# Side-chain changes in a minibinder against a Loktanella response regulatory domain

The site posed a problem of mixed chemistry: a binder had to cover exposed aliphatic and aromatic side chains while accommodating the charged groups and backbone carbonyls among them. The target was a response regulatory domain-containing protein from an unclassified Loktanella, and the binder was a helical minibinder of 85 residues. All structures and binding outcomes here were computed, and none was measured.

Target sequence: MGHAGRNTRALIVEPDADLGRLWARHLEHLDIDVVLTATAPAAVTALEAGGFDVIVINLEQDNGSALAVADVASLRHPRANVVFVTSGRFFSDGSIFAFSGNARMMVQSTTPPDDLAQIVRHYGSGVSPADAVPQSPAKD

Starting binder sequence: DSEESRIVKILRKRFRMLEKLMKMRGKNKKNDKKKEEIFIIIKFAINSAEILIKEFEKLPNSEEGKAILKLMKKLLKKFKKKLKQ

Backbone model:
């Protein structure tokens, strides 16, 4: 059941195609439009096209590209929230939050898909207790 | 804020991050676990700096912007060279 107006739009960056499709299916059941990408270059291309409310980024991307994707997200979508997914192997001390201004949440990769979908819906709705400085794009 | 300004702001954070990580790497040369963790984080910062420079290159840059771009590329090259030591 969709809300009046446009659906929430999510970008998922997940190298594991089966896991990415699983997450996308659960989000789509919540009437969230999903663009699924497996690589940092594909994610950057999608971000250049615009229109995302929430970006989900797996930290276990090849070559350590997750921060690069998050930075492009903050540049192209300064009001969109970023949700990181981790297996707990990287940034065990939580330092990634110090380096990404759009990051709102870190979720374990073992999180049930229904729970992840609710988290993404929450942060895709524009609700953020930490969004203290609204920054509209200066142009268009 | 111009798009040039926004990119420069983030990129300066990434170069400060790289400086800090290179110092931590030097202080932790004998700790193999910590050294590996620092190396991974350095790769994250380098990859971010590379993509931010590419985003900057897409802009119709002023003469000041072109000078900034040259400096950023030089700094990144220096960090990448240090990493290979």
């Amino acid at each position: 059941m969709g809300h009046a107006g446009r659906n929430t739009r999510a970008l998922i960056v997940e190298p594991d195609a089966d896991l990415g499709r699983l997450w996308a299916r659960h989000l789509e059941h919540l009437d969230i439009d999903v663009v699924l990408t497996a690589t940092a270059p594909a994610a950057v291309t999608a971000l250049e096209a615009g229109g995302f409310d929430v970006i989900v980024i797996n930290l276990e991307q090849d070559n350590g590209s997750a921060l690069a994707v998050a930075d492009v997200a903050s540049l192209r979508h300064p009001r969109a929230n970023v949700v990181f997914v981790t297996s707990g192997r990287f940034f065990s001390d939580g330092s990634i939050f110090a380096f990404s201004g759009n990051a709102r949440m870190m979720v374990q990769s073992t999180t049930p898909p229904d729970d992840l979908a609710q988290i993404v819906r929450h942060y895709g709705s524009g609700v953020s207790p930490a969004d203290a400085v609204p920054q509209s794009p200066a142009k268009d | 804020d111009s798009e040039e300004s926004r990119i420069v702001k983030i990129l300066r954070k990434r170069f400060r991050m790289l400086e800090k990580l290179m110092k931590m790497r030097g202080k932790n040369k004998k700790n193999d676990k910590k050294k590996e963790e620092i190396f991974i984080i350095i790769k994250f910062a380098i990859n971010s700096a590379e993509i931010l420079i590419k985003e900057f290159e897409k802009l119709p840059n002023s003469e000041e912007g072109k000078a900034i771009l040259k400096l950023m590329k030089k700094l990144l090259k220096k960090f990448k060279k240090k990493l290979k030591q």

Binder helix 1 ran past the target's Leu75, Asp71, Leu67 and Phe99. Helix 2 reached from the target's Phe90 and Phe91 loop to its Glu48 and Arg76. Each step mutated the working design, the best so far, and was compared with it.

## Step 1: K43H+N47S

In binder helix 2, Lys43 grazed the target's Gly64, and Asn47 hydrogen-bonded to the backbone of target Asn63 and Gly64. The double mutation gave a predicted loss of affinity and was dropped. His43 remained peripheral, while Ser47 bonded only to Asn63. Serine may have been too small for this position, although the two mutations were not separated.

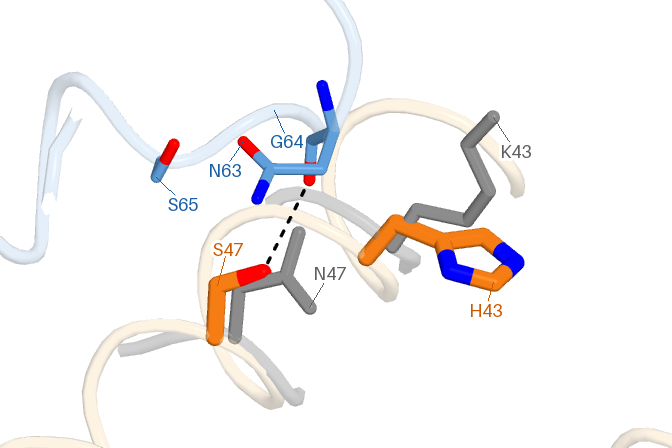
K43H+N47S beside target Asn63, Gly64 and Ser65, with old side chains gray, new ones orange and target residues blue. The close-ups each come from a single predicted structure, whose polar contacts are dashed; the description keeps to bonds found in a majority of the models.

## Step 2: E3A+N47V

Binder Glu3, in helix 1, formed a salt bridge with target Arg76, and binder Asn47 bonded to the target's loop backbone. The variant was predicted to bind about as strongly and was not adopted. Ala3 made no lasting contact, whereas Val47 rested against target Gly64 and Ser65. Nonpolar packing may have substituted for the hydrogen bonds, or the mutations may have offset each other.

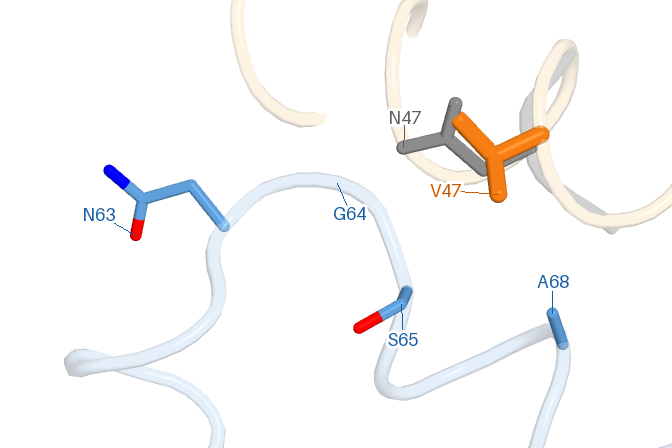
N47V with target Asn63, Gly64, Ser65 and Ala68.

## Step 3: R6N

Arg6, in binder helix 1, lay against target Leu75 and hydrogen-bonded to its backbone. For predicted binding, R6N was a large step backward and was discarded. Asn6 only brushed Leu75. It probably lacked the reach that let arginine cover the leucine and also donate to the backbone.

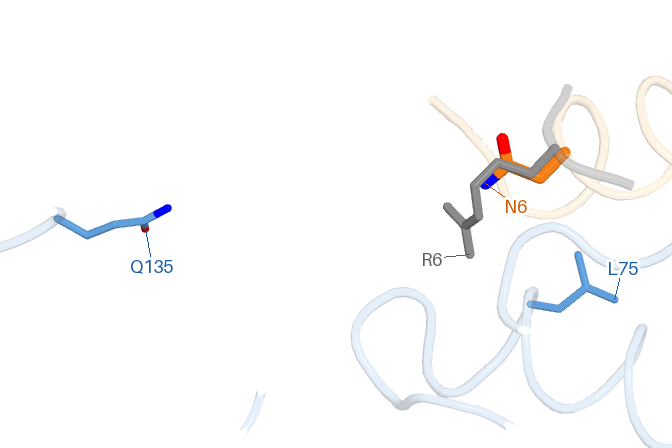
R6N with target Leu75 and Gln135.

## Step 4: I7Y

The neighboring binder residue, Ile7, also rested on target Leu75. I7Y brought a large predicted loss of affinity and was rejected. The variant could not be placed reliably on the target, so its contacts were unknown. A long aromatic side chain may not have fitted the space that isoleucine occupied.

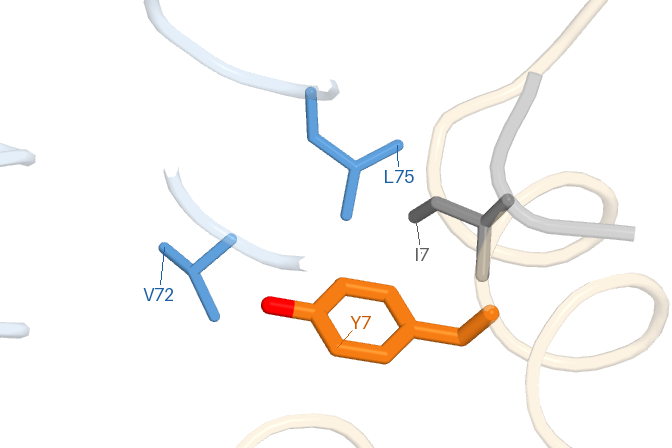
I7Y with target Val72 and Leu75.

## Step 5: I41K

Ile41, in binder helix 2, contacted target Phe91. With I41K, the binder was expected to bind more strongly, and this became the working design. Lys41 kept the Phe91 contact while adding a salt bridge to target Asp93 and a hydrogen bond to target Ser95. Lysine plausibly suited this boundary, since its hydrocarbon stem could cover the ring while its amine reached polar neighbors.

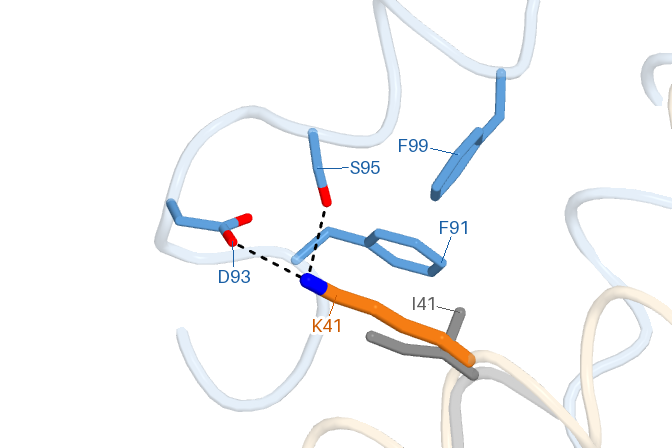
I41K with target Phe91, Asp93, Ser95 and Phe99.

## Step 6: K41V+F44M

Binder Lys41 engaged target Phe91, Asp93 and Ser95, while binder Phe44 lay against target Gly64, Leu67, Phe90 and Phe91. In modelled binding, the pair was neither a gain nor a loss, and the working design stood. Val41 retained only Phe91, and Met44 touched target Gly64, Ala66 and Leu67. The contacts did not explain why removing lysine's polar interactions cost so little, which cautioned against treating them as essential.

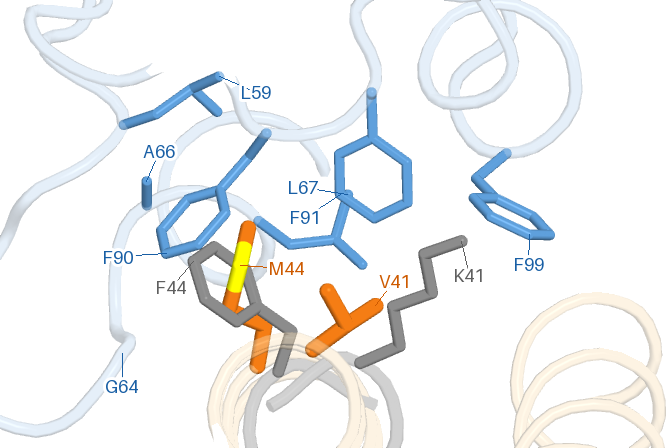
K41V+F44M with target Gly64, Ala66, Leu67, Phe90 and Phe91.

## Step 7: E3Y

Binder Glu3 was still paired with target Arg76. E3Y gave a predicted gain in affinity and was carried forward alongside I41K. Tyr3 lay against target Leu75 and Arg76 and hydrogen-bonded to the arginine. Burying surface under the ring while keeping a polar link was apparently worth more than a salt bridge at the edge of the interface.

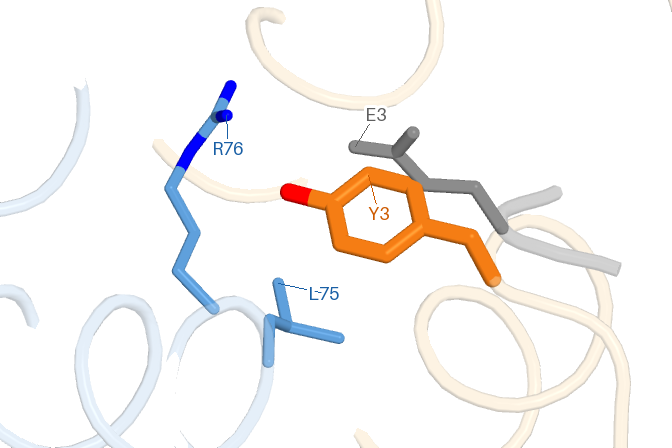
E3Y with target Leu75 and Arg76.

## Step 8: I40R

Ile40, in binder helix 2, touched target Phe90. With arginine there, the binder was predicted to bind far less strongly, and the mutation was dropped. Arg40 still reached Phe90, but binder Met17, Asn47 and Ser48 lost their respective contacts with target Leu67, Gly64 and Ala68. Despite new contacts elsewhere, the long, charged side chain may have unsettled the central packing.

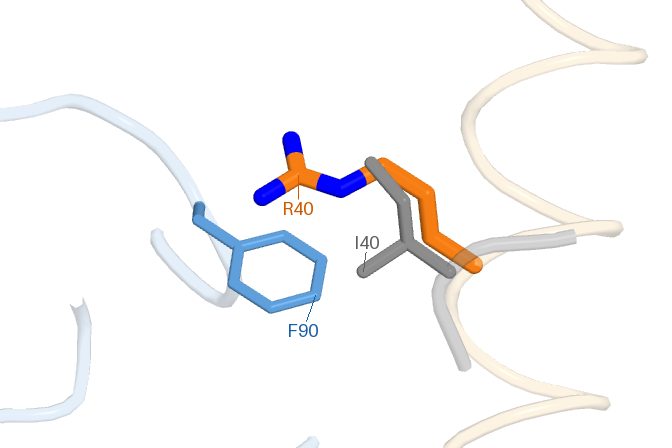
I40R with target Phe90.

## Step 9: L18I+N47G

Leu18, in binder helix 1, had no consistent target contact, while binder Asn47 bonded to the backbone of target Asn63 and Gly64. In computed binding, the pair fell far below the working design and was discarded. Ile18 stayed off the target, Gly47 only skimmed target Ala68, and binder Ile51 lost target Val44 and Val72. Glycine probably left a gap and weakened the helix, though L18I could also have disturbed the fold.

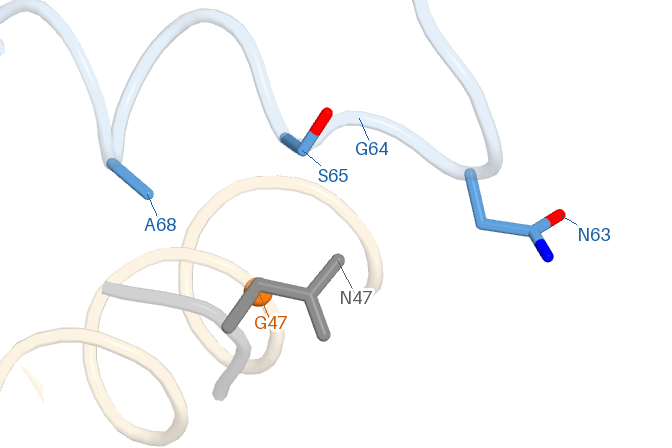
N47G with target Asn63, Gly64, Ser65 and Ala68.

## Step 10: L52K

Leu52, in binder helix 2, made only glancing contact with target Asp71 and Leu75. L52K caused a large drop in predicted affinity and was rejected. No dependable bound arrangement emerged, despite the nearby aspartate as a possible partner. Such light contacts did not account for the loss; leucine may have supported the packing between the binder's own helices.

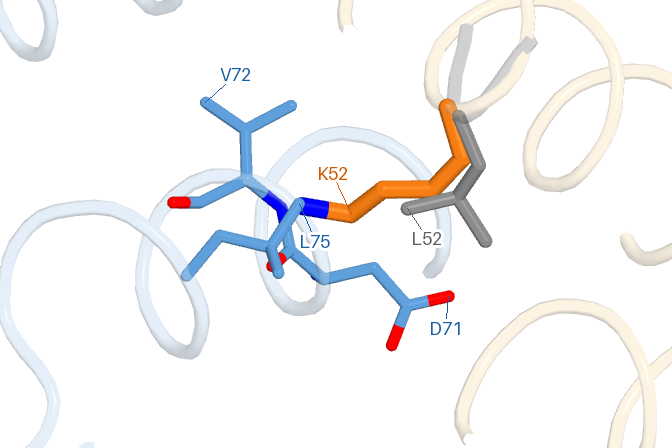
L52K, laid onto the earlier design's pose, with target Asp71, Val72 and Leu75.

## Step 11: M17L+S48A

Met17, in binder helix 1, touched target Leu67 and Phe99. Ser48, in helix 2, touched target Leu67 and Ala68 and hydrogen-bonded to target Asp71. The double mutant was expected to bind much more weakly and was not kept. Leu17 reached only Phe99, while Ala48 preserved the packing but lost the hydrogen bond. Leucine's shorter reach, the missing hydroxyl beside Asp71, or both could have been responsible.

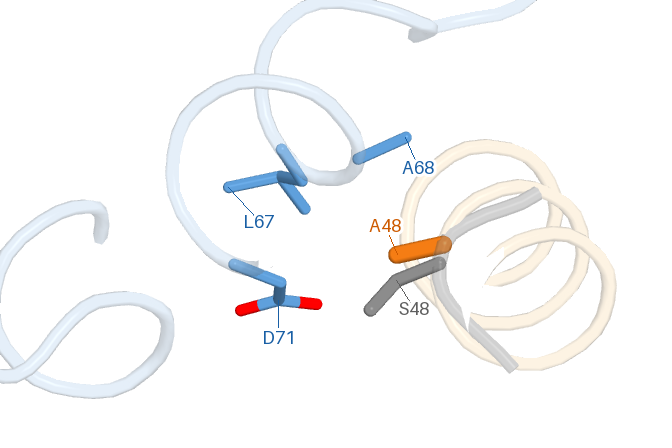
S48A with target Leu67, Ala68 and Asp71.

## Step 12: K66L

Lys66, in binder helix 3, lay outside the interface. For predicted binding, K66L was neither an advance nor a setback, and lysine was retained. Leu66 also stayed clear of the target, which probably explained the lack of effect.

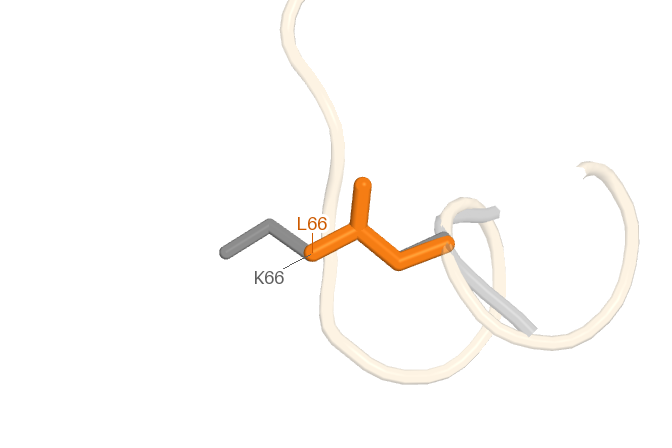
K66L, with no target residue close enough to be drawn.

## Step 13: I40R+E55L

Binder Ile40 touched target Phe90. Glu55, in binder helix 2, formed a salt bridge with target Arg76 but sat near the similarly charged target Glu48. The pair gave a large predicted loss of affinity and was dropped. Arg40 kept Phe90, while Leu55 gave up the salt bridge and only grazed target Val44, Glu48 and Val72. Since I40R alone had been highly unfavorable, the effect of E55L remained unresolved.

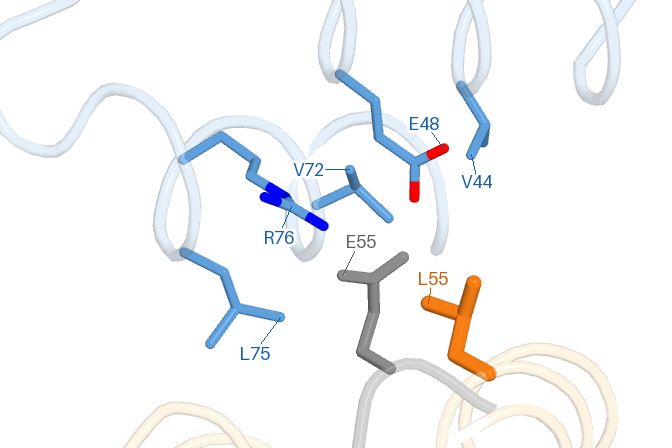
E55L with target Val44, Glu48, Val72, Leu75 and Arg76.

## Step 14: R6F

Binder Arg6 hydrogen-bonded to the backbone of target Leu75. With R6F, the binder was predicted to bind far more weakly, so arginine stayed. The variant's placement was too uncertain to assign contacts. Phenylalanine offered bulk but no donor, suggesting, together with R6N, that this position needed both length and hydrogen bonding.

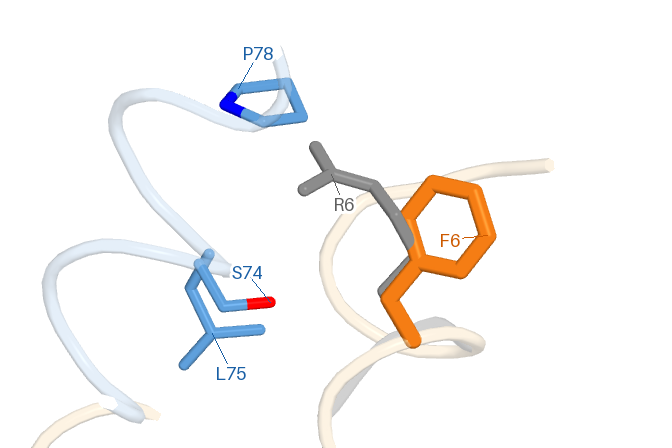
R6F, laid onto the earlier design's pose, with target Ser74, Leu75 and Pro78.

## Step 15: F44M

Binder Phe44 now sat among target Leu59, Gly64, Leu67, Phe90 and Phe91. In modelled binding, F44M alone was level with the working design and was not adopted. Met44 kept Gly64, Leu67 and Phe91, while binder Glu37 picked up Phe90. As in step 6, the pocket seemed to accept a flexible hydrophobic side chain in place of the ring.

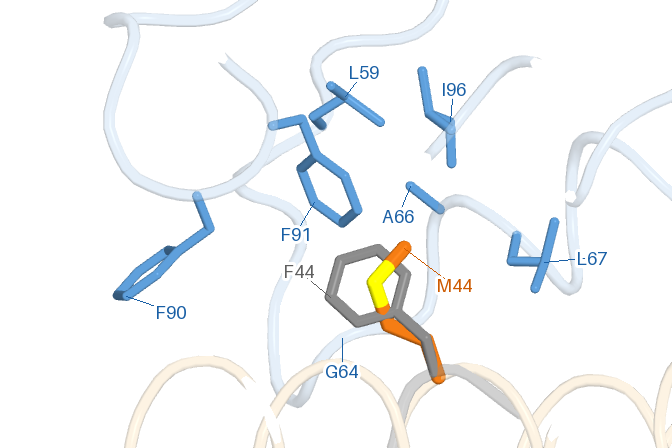
F44M with target Leu59, Gly64, Leu67, Phe90 and Phe91.

## Step 16: R6I+I51V

Binder Arg6 bonded to the backbone of target Leu75, and Ile51, in binder helix 2, covered target Val44, Ala68 and Val72. The pair produced a large predicted loss of affinity and was discarded. Ile6 touched Leu75 without a hydrogen bond, and Val51 reached only Ala68. The earlier Arg6 replacements made R6I a likely contributor, and the smaller valine may have compounded the loss.

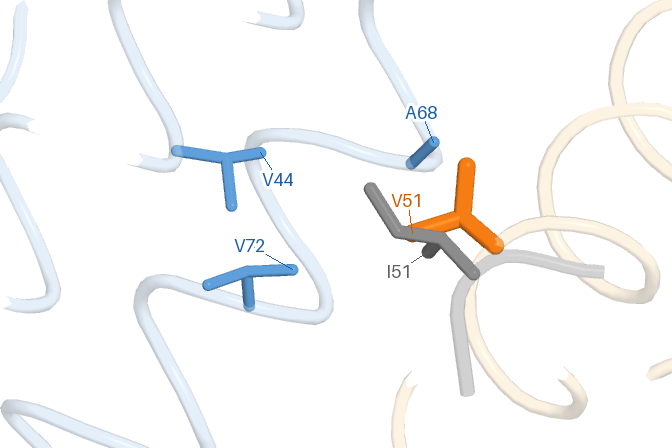
I51V with target Val44, Ala68 and Val72.

## Step 17: L21Y+I51F

Leu21, in binder helix 1, made no persistent target contact, while binder Ile51 covered target Val44, Ala68 and Val72. The variant was expected to bind more strongly and became the working design. Tyr21 reached target Phe99. Phe51 spread across target Ala40, Pro41, Val44 and Ala68, leaving Val72 to binder Glu55, while binder Lys41 lost its bond to target Ser95. Wider hydrophobic coverage was the likely benefit, but neither ring could be credited alone.

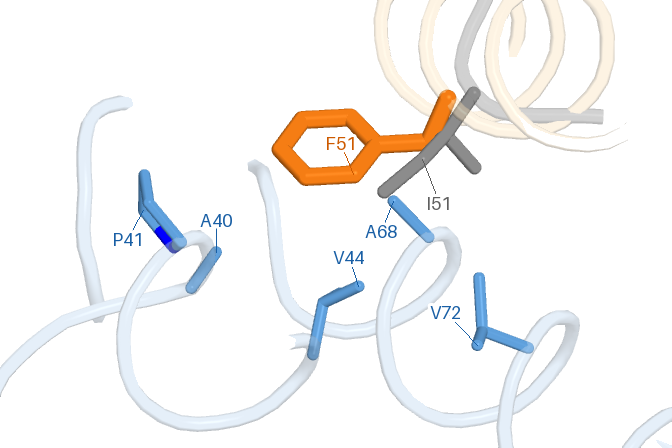
I51F with target Ala40, Pro41, Val44, Ala68 and Val72.

## Step 18: Y3I

Binder Tyr3 rested on target Leu75 and hydrogen-bonded to target Arg76. For predicted binding, Y3I was a large setback and was rejected. Ile3 scarcely met Leu75 and lost Arg76, and binder Phe51 lost target Ala40 and Pro41. Hydrophobicity alone seemed insufficient, and tyrosine's reach and hydroxyl may have helped seat the whole binder.

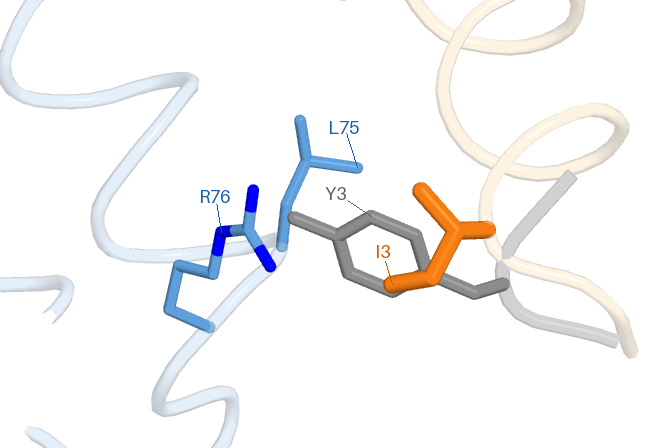
Y3I with target Leu75 and Arg76.

## The final design

The best design came from step 17 and carried E3Y+L21Y+I41K+I51F. It was predicted to bind far more strongly than the starting binder, and its interface was modelled with confidence.

Final binder sequence: DSYESRIVKILRKRFRMLEKYMKMRGKNKKNDKKKEEIFIKIKFAINSAEFLIKEFEKLPNSEEGKAILKLMKKLLKKFKKKLKQ

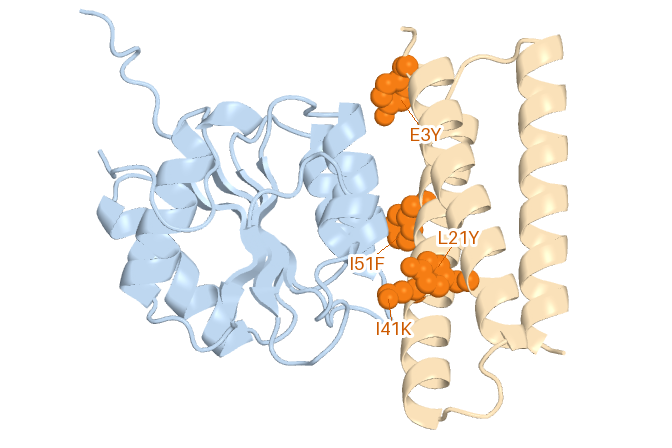
The final complex, with the target pale blue, the binder pale orange and side chains that differ from the start as orange spheres.

## What this target wants from a binder

Around target Leu75 and Arg76, the predictions favored binder Tyr3, Arg6 and Ile7: a ring with a hydroxyl, a long donor that reached the backbone, and a compact hydrophobic group. At the center, the favored design met target Asp71 with binder Arg14 and Ser48 and covered target Leu67 with binder Met17. Arg14 was never varied, and the other two were changed only together.

The predictions also favored the aromatic pair of binder Tyr21 and Phe51, facing target Phe99 and the patch around target Val44. Beside target Phe90 and Phe91, they supported isoleucine at binder position 40, lysine at 41 (with valine tolerated alongside Met44), and phenylalanine or methionine at 44. At binder position 47, asparagine or valine appeared preferable to serine or glycine, though all replacements came in double mutants.

The predictions argued against replacing binder Arg6, putting isoleucine at position 3 or tyrosine at 7, and introducing a positive charge at 40 or 52. Overall, they favored broad hydrophobic coverage, with polar groups placed where they could reach a partner on the target.